The starting design is a 123-residue nanobody directed at the copper chaperone CopZ from Bacteroidota.

Target sequence: MEVLVFKTSVQNKNNVQSVSAALDALTGVLKWNFDLQDADNILRVVANDVSPRKVELTLHYAGFTCEELPD

Starting nanobody: EVQLVESGGRLVRTGGSLRLSCAASGFTFSDAVMGWFRQAPGKEREVVAAISSSGGRTWHADFVKGRFTISRDNAKNTVYLQMNSLKPEDTAVYYCAAVGDGSSGSGGFEEYWGQGTQVTVSS

Predicted starting complex, target first:
Amino acid sequence: MEVLVFKTSVQNKNNVQSVSAALDALTGVLKWNFDLQDADNILRVVANDVSPRKVELTLHYAGFTCEELPD
Amino acid sequence: EVQLVESGGRLVRTGGSLRLSCAASGFTFSDAVMGWFRQAPGKEREVVAAISSSGGRTWHADFVKGRFTISRDNAKNTVYLQMNSLKPEDTAVYYCAAVGDGSSGSGGFEEYWGQGTQVTVSS
């Protein structure tokens, strides 16, 4: 059970809503939130056996940038 | 004080069944992802199963899929692991873990661990 952290171009509640179903559909994703007060619009994901690349692709298909942050 | 207290670990025969429980206190249980981990002697701790805060989503490692089932009861602040068709390879200390929102409201997650319960599966 790991926490993955990404910077994103998701900026508001409408953007979050547009990606929520796709994030929930990822096998192994159990919890996520966005911190939109952070200048990097942080996405945090609690997951098991999920490639960070799969999260990045999910947001890219929805029209947003997404890049995993190092520890 | 956050506490996660595992119970139910014991000696069982190969093919037997066992139910582990983890009682939680000191944090908002209904907001937390719960998980079971195990560690055999000389091996790294590995995730066995996890469950979302509502219980609507579960994940099980491939090596236990079809044999173990995670569940939770938010009214009792308790997470369970039903273990069926046990094998000697399942012998380990089983740990309960939680990842919650924390009390500070900072957007970060907080991680908590129990002290473990021993499961031993004999031939």

All structures and binding changes here are computed predictions, and none has been checked by measurement. Residues are numbered sequentially along each chain, without an antibody numbering scheme.

The nanobody sits against the target's strands and neighbouring loops. In CDR3, F109 lies across target V3, K31, N33, R44 and V46, D101 forms a salt bridge with target K31, and V99 meets target M1 and V46. In CDR1, V33 rests on target M1, L30, K31 and V46, and the D31 backbone hydrogen-bonds to K31. In CDR2, R57 bonds to the backbone of target D24, L26 and V29, while W59 covers target N48 and D49. Framework F37 also touches target M1.

Each mutant is compared with the parent, the best design so far, and its swaps carry forward only if it improves on that parent.

G107T, in CDR3, is predicted to bind about on par with the parent. The glycine backbone hydrogen-bonds to target N33 and R44, whereas threonine keeps no lasting contact. The contacts do not explain why this loss costs so little. The parent stays.

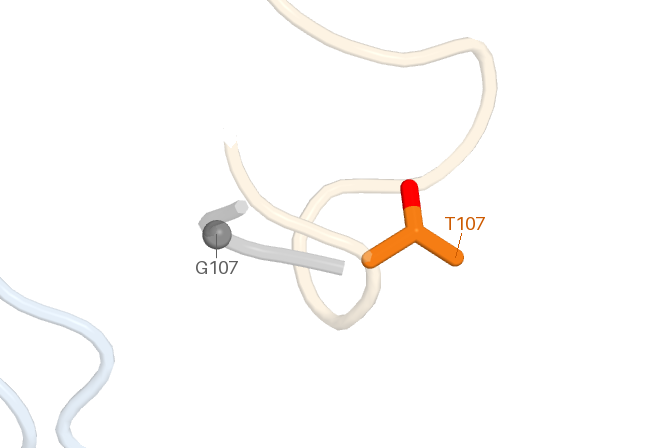
G107T, with the old binder laid onto the new pose, the old residue gray and the new orange; target residues, blue in close-ups, are too distant to appear here. Each close-up shows one of several predicted models, with close polar atoms joined by dashes; some don't hold up in repeat predictions, and the text doesn't count them.

The binder with A50L should bind far less avidly than the parent. This CDR2 alanine only grazes target M1, L30 and N48, and with leucine no reliable binding pose emerges. The larger side chain probably lacks room.

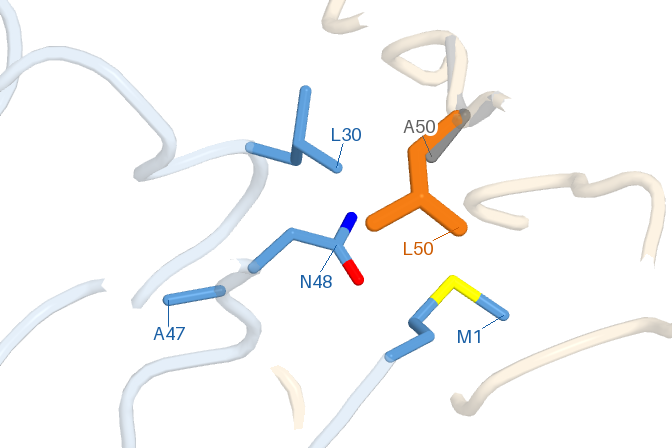
A50L laid onto the parent's pose, near target M1, L30, A47 and N48.

The R57N+F109N mutant is dropped, with much worse predicted binding. In the parent, R57 reaches the target backbone and F109 spreads over the strands. Asparagine is short and polar, plausibly a poor substitute at either site, but the mutant cannot be placed with confidence and neither swap can be singled out.

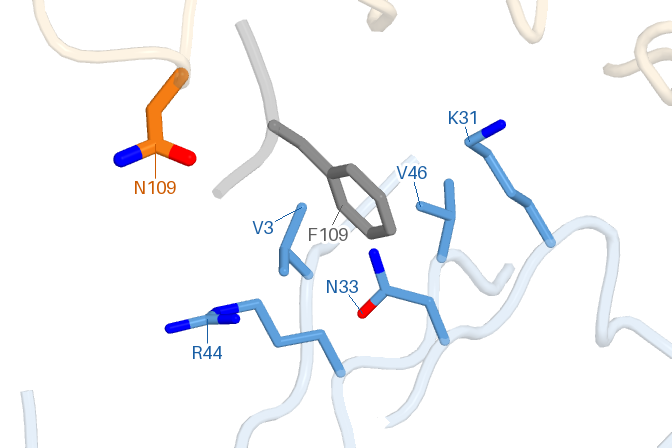
F109N laid onto the parent's pose, among target V3, K31, N33, R44 and V46.

Against the parent, S52N+G108R is predicted to make a better binder. In CDR2, N52 settles against target L30, which serine only brushed. In CDR3, R108 lies along target R44, which glycine hardly reached. The added packing may outweigh the repulsion between the arginines, though each swap's share is unknown. Both carry forward.

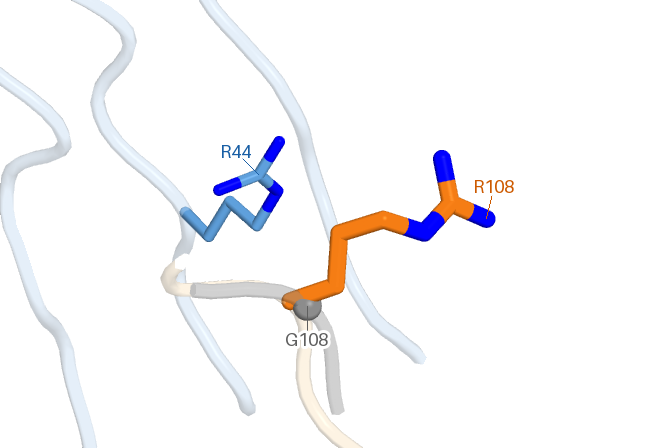
G108R beside target R44.

R57K+G105S is computed to bind more tightly than this new parent. Lysine keeps the hydrogen bonds to the backbone of target D24, L26 and V29, where carbonyl oxygens suit a positive charge, and adds packing against V29. Binder position 105 makes no persistent contact either way, and the G107 backbone loses its bond to target R44. A snugger lysine is a plausible cause, but serine could also act through loop shape. Both swaps join the parent.

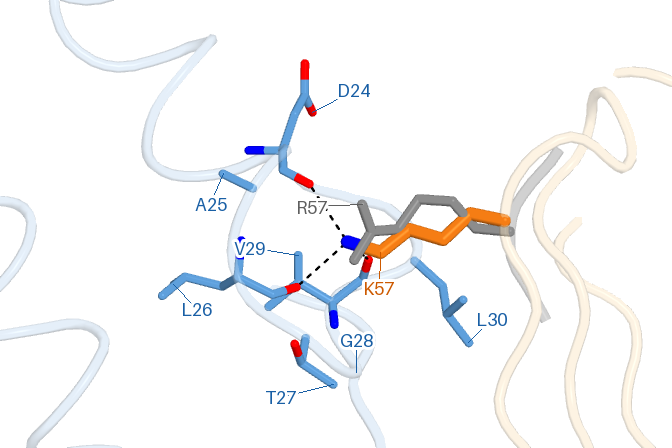
R57K beside the target stretch from D24 to L30.

With E111R, the binder should hold the target more avidly than the parent does. The CDR3 glutamate has no stable partner on the target, while arginine hydrogen-bonds to the backbone of target M1. Its longer reach and ability to donate hydrogen bonds likely explain the gain. The parent now carries S52N+R57K+G105S+G108R+E111R.

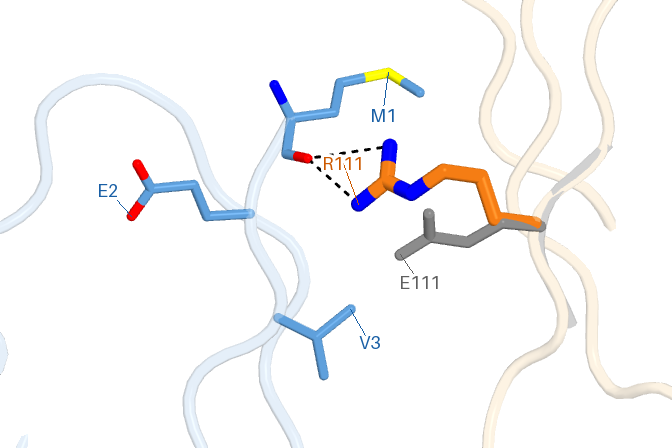
E111R near target M1, E2 and V3.

F109L is set aside, as it is predicted to bind worse. Phenylalanine here touches target V3, K31, W32, N33, R44 and V46, while leucine retains only V3. Binder G107 regains its backbone bond to R44, apparently too little to replace the broad ring.

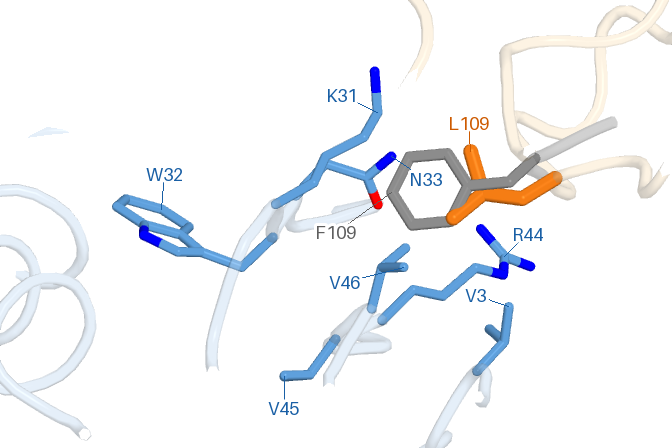
F109L with target V3, K31 to N33 and R44 to V46.

Relative to the parent, A50I is predicted to leave a far poorer binder. Alanine now nestles against target M1, and the isoleucine mutant has no dependable pose. As with leucine, crowding is the likely cause.

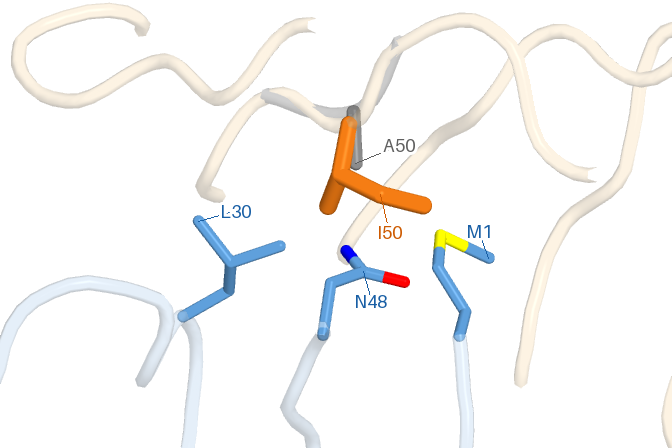
A50I laid onto the parent's pose, near target M1, L30 and N48.

A97R+F109N is expected to bind far more loosely than the parent. In CDR3, it puts a large charged residue where alanine skims target M1, and it strips the ring from the strand patch. No convincing pose results. F109L suggests that losing the ring matters, but A97R may add harm of its own.

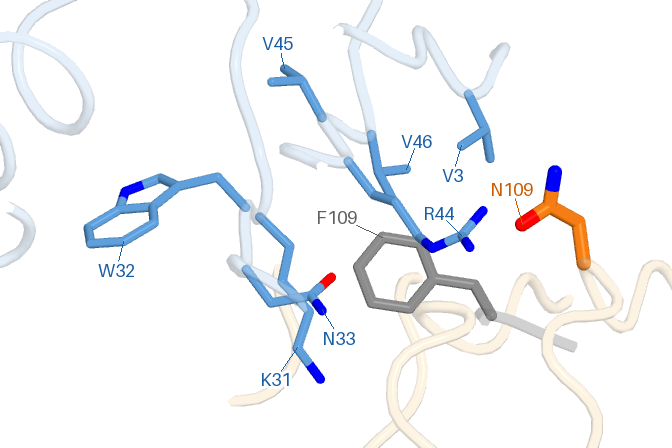
F109N with target V3, K31 to N33 and R44 to V46.

The binder carrying G35F+S106K should bind much less avidly than the parent. G35, in CDR1, lies just within reach of target M1, and the S106 backbone in CDR3 bonds to target R44. The mutant's placement is uncertain. A ring may not fit beside M1, or lysine may be repelled by R44, and this pair cannot distinguish the two.

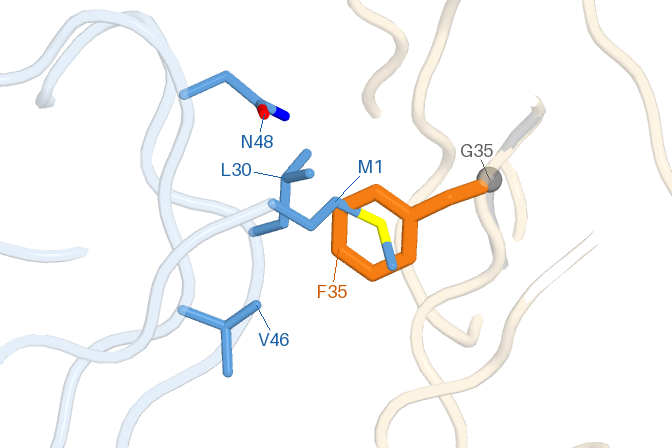
G35F laid onto the parent's pose, near target M1, L30, V46 and N48.

The R108G+R111M mutant is discarded, with weaker predicted binding. Glycine gives up most of the contact with target R44, and methionine leans on target M1 without arginine's hydrogen bond. Either loss could contribute, and removing the like-charge pairing does not appear to compensate.

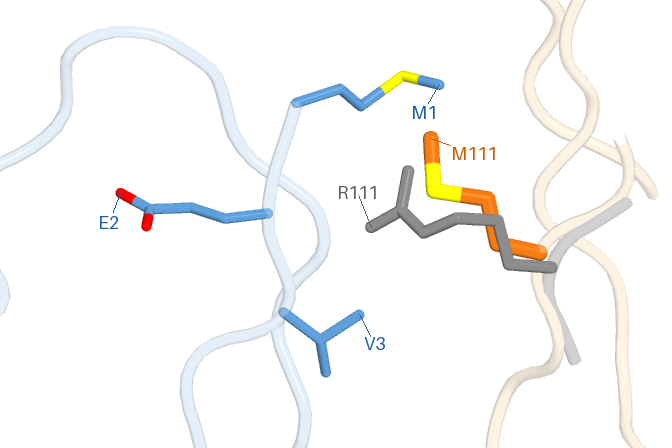
R111M near target M1, E2 and V3.

Against the parent, A50V+N52D is predicted to give a much poorer binder. A50 and N52 rest on target M1 and L30 respectively, and the mutant finds no trustworthy pose. Valine fits the pattern of crowding at position 50, although a new charge beside nonpolar L30 could also be costly.

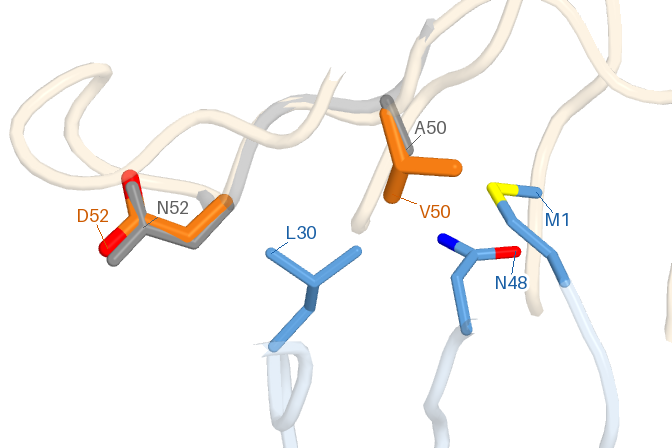
A50V+N52D laid onto the parent's pose, near target M1, L30 and N48.

W59M+G107Q is modelled as a looser binder than the parent. Methionine keeps tryptophan's contact with target N48 but loses D49. Glutamine preserves the backbone bond to target N33 and reaches target D35, while binder S106 loses its bond to target R44. The losses seem to outweigh the new contact.

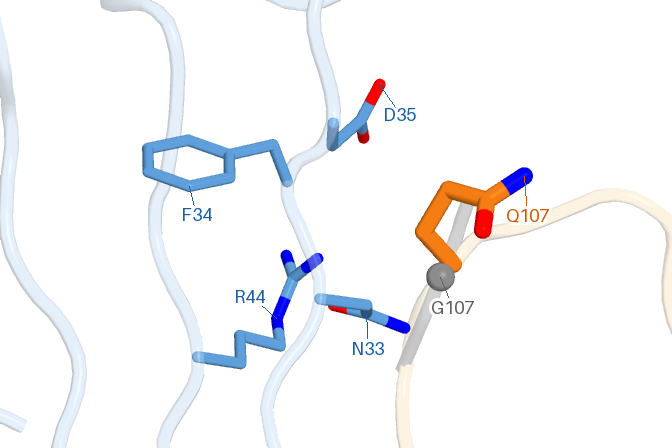
G107Q with target N33, F34, D35 and R44.

The binder with V33I+W59F should bind far less avidly than the parent. Isoleucine still meets target M1, L30 and K31 but loses V46, and phenylalanine touches target N48 and D49 as tryptophan does. These modest contact changes do not explain so large a drop, though exact shape may matter at either site.

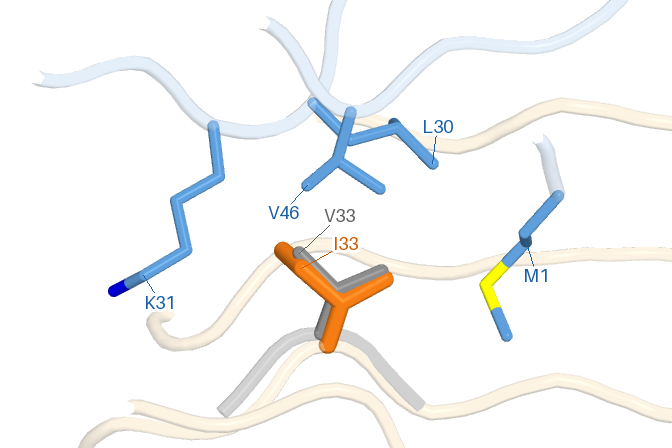
V33I among target M1, L30, K31 and V46.

W59M+R108W is dropped, being predicted to bind far worse. Methionine again loses target D49, and tryptophan at 108 makes only glancing contact with target R44, where arginine lay close. The fall is steeper than with W59M+G107Q, which suggests that the partner swap matters.

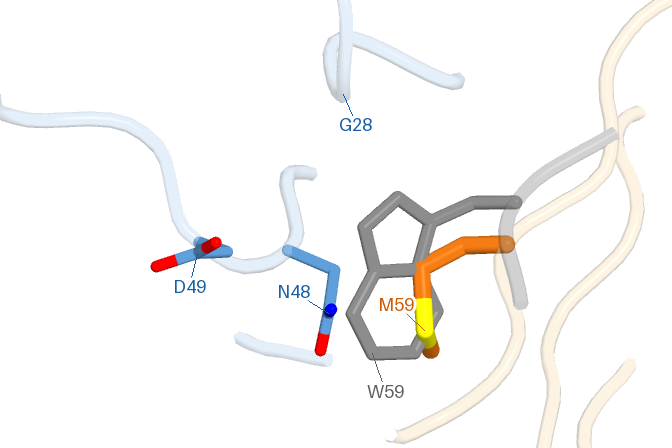
W59M near target G28, N48 and D49.

Compared with the parent, N52S+K57R is predicted to be a poorer binder. Restoring these starting residues weakens the contact with target L30 and removes the packing on target V29, although the bonds to the target backbone persist. At least one of N52 and K57 therefore appears to help.

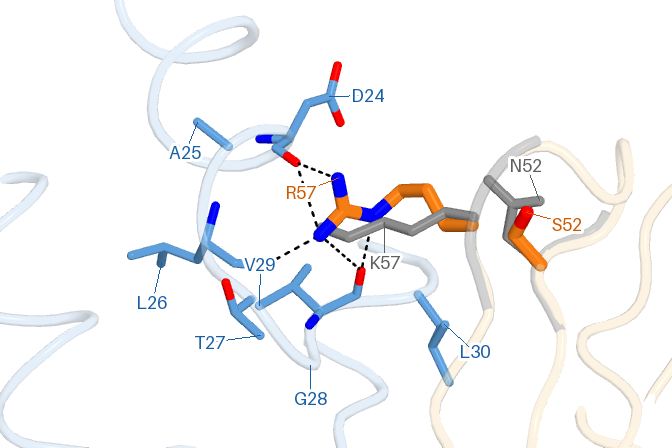
N52S+K57R beside the target stretch from D24 to L30.

F109M is expected to bind much more loosely than the parent. Methionine holds on to target K31, R44 and V46 but loses V3, W32 and N33, while binder G107 recovers its bond to R44. As with leucine, hydrophobicity alone seems unable to replace a flat ring. The contacts do not explain why methionine fares worse than leucine.

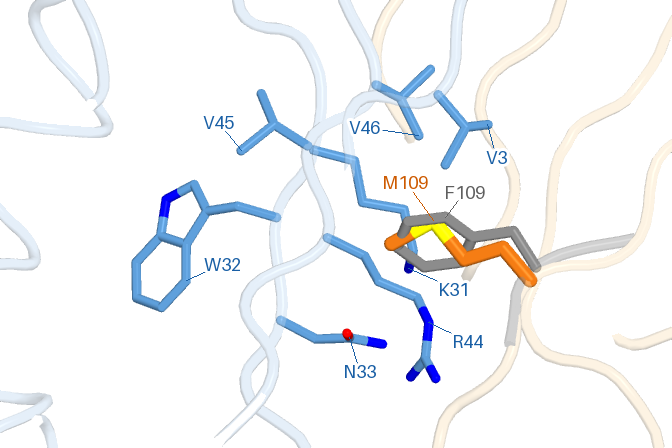
F109M with target V3, K31 to N33 and R44 to V46.

The best design overall is S52N+R57K+G105S+G108R+E111R. It has a confidently modelled interface and is predicted to bind far better than the start.

Final nanobody: EVQLVESGGRLVRTGGSLRLSCAASGFTFSDAVMGWFRQAPGKEREVVAAINSSGGKTWHADFVKGRFTISRDNAKNTVYLQMNSLKPEDTAVYYCAAVGDGSSSSGRFERYWGQGTQVTVSS

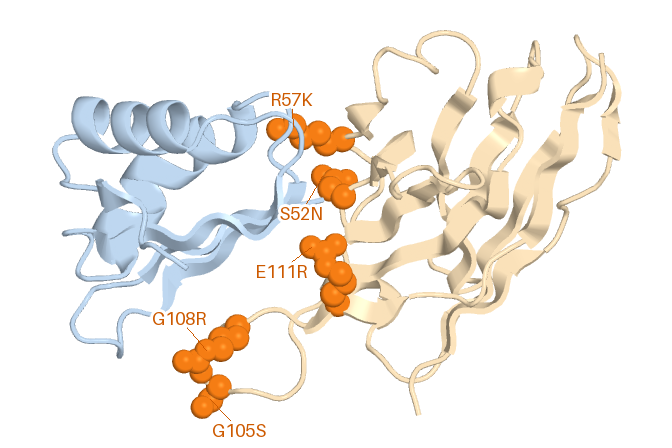
The final complex, with the target pale blue, the binder pale orange and the side chains that differ from the start as orange spheres.

For this target, the predictions favor a binder with an aromatic F109 spread over the strands, supported by V33 and V99 against target M1 and V46, and D101 paired with target K31. In CDR2 they favor N52 against target L30 together with a positive K57 at the backbone of target D24, L26 and V29, and a broad W59 over target N48 and D49. A long hydrogen-bond donor, R111, suits the backbone of target M1, and R108 is accommodated beside target R44 despite its charge. The preferences at binder positions 33, 52, 57, 59 and 108 rest on paired swaps, and V99 and D101 are untested.

The predictions argue most clearly against enlarging A50 or giving up the ring at 109. More tentatively, they also favor keeping the binder's G35 and A97 small, leaving room for target M1.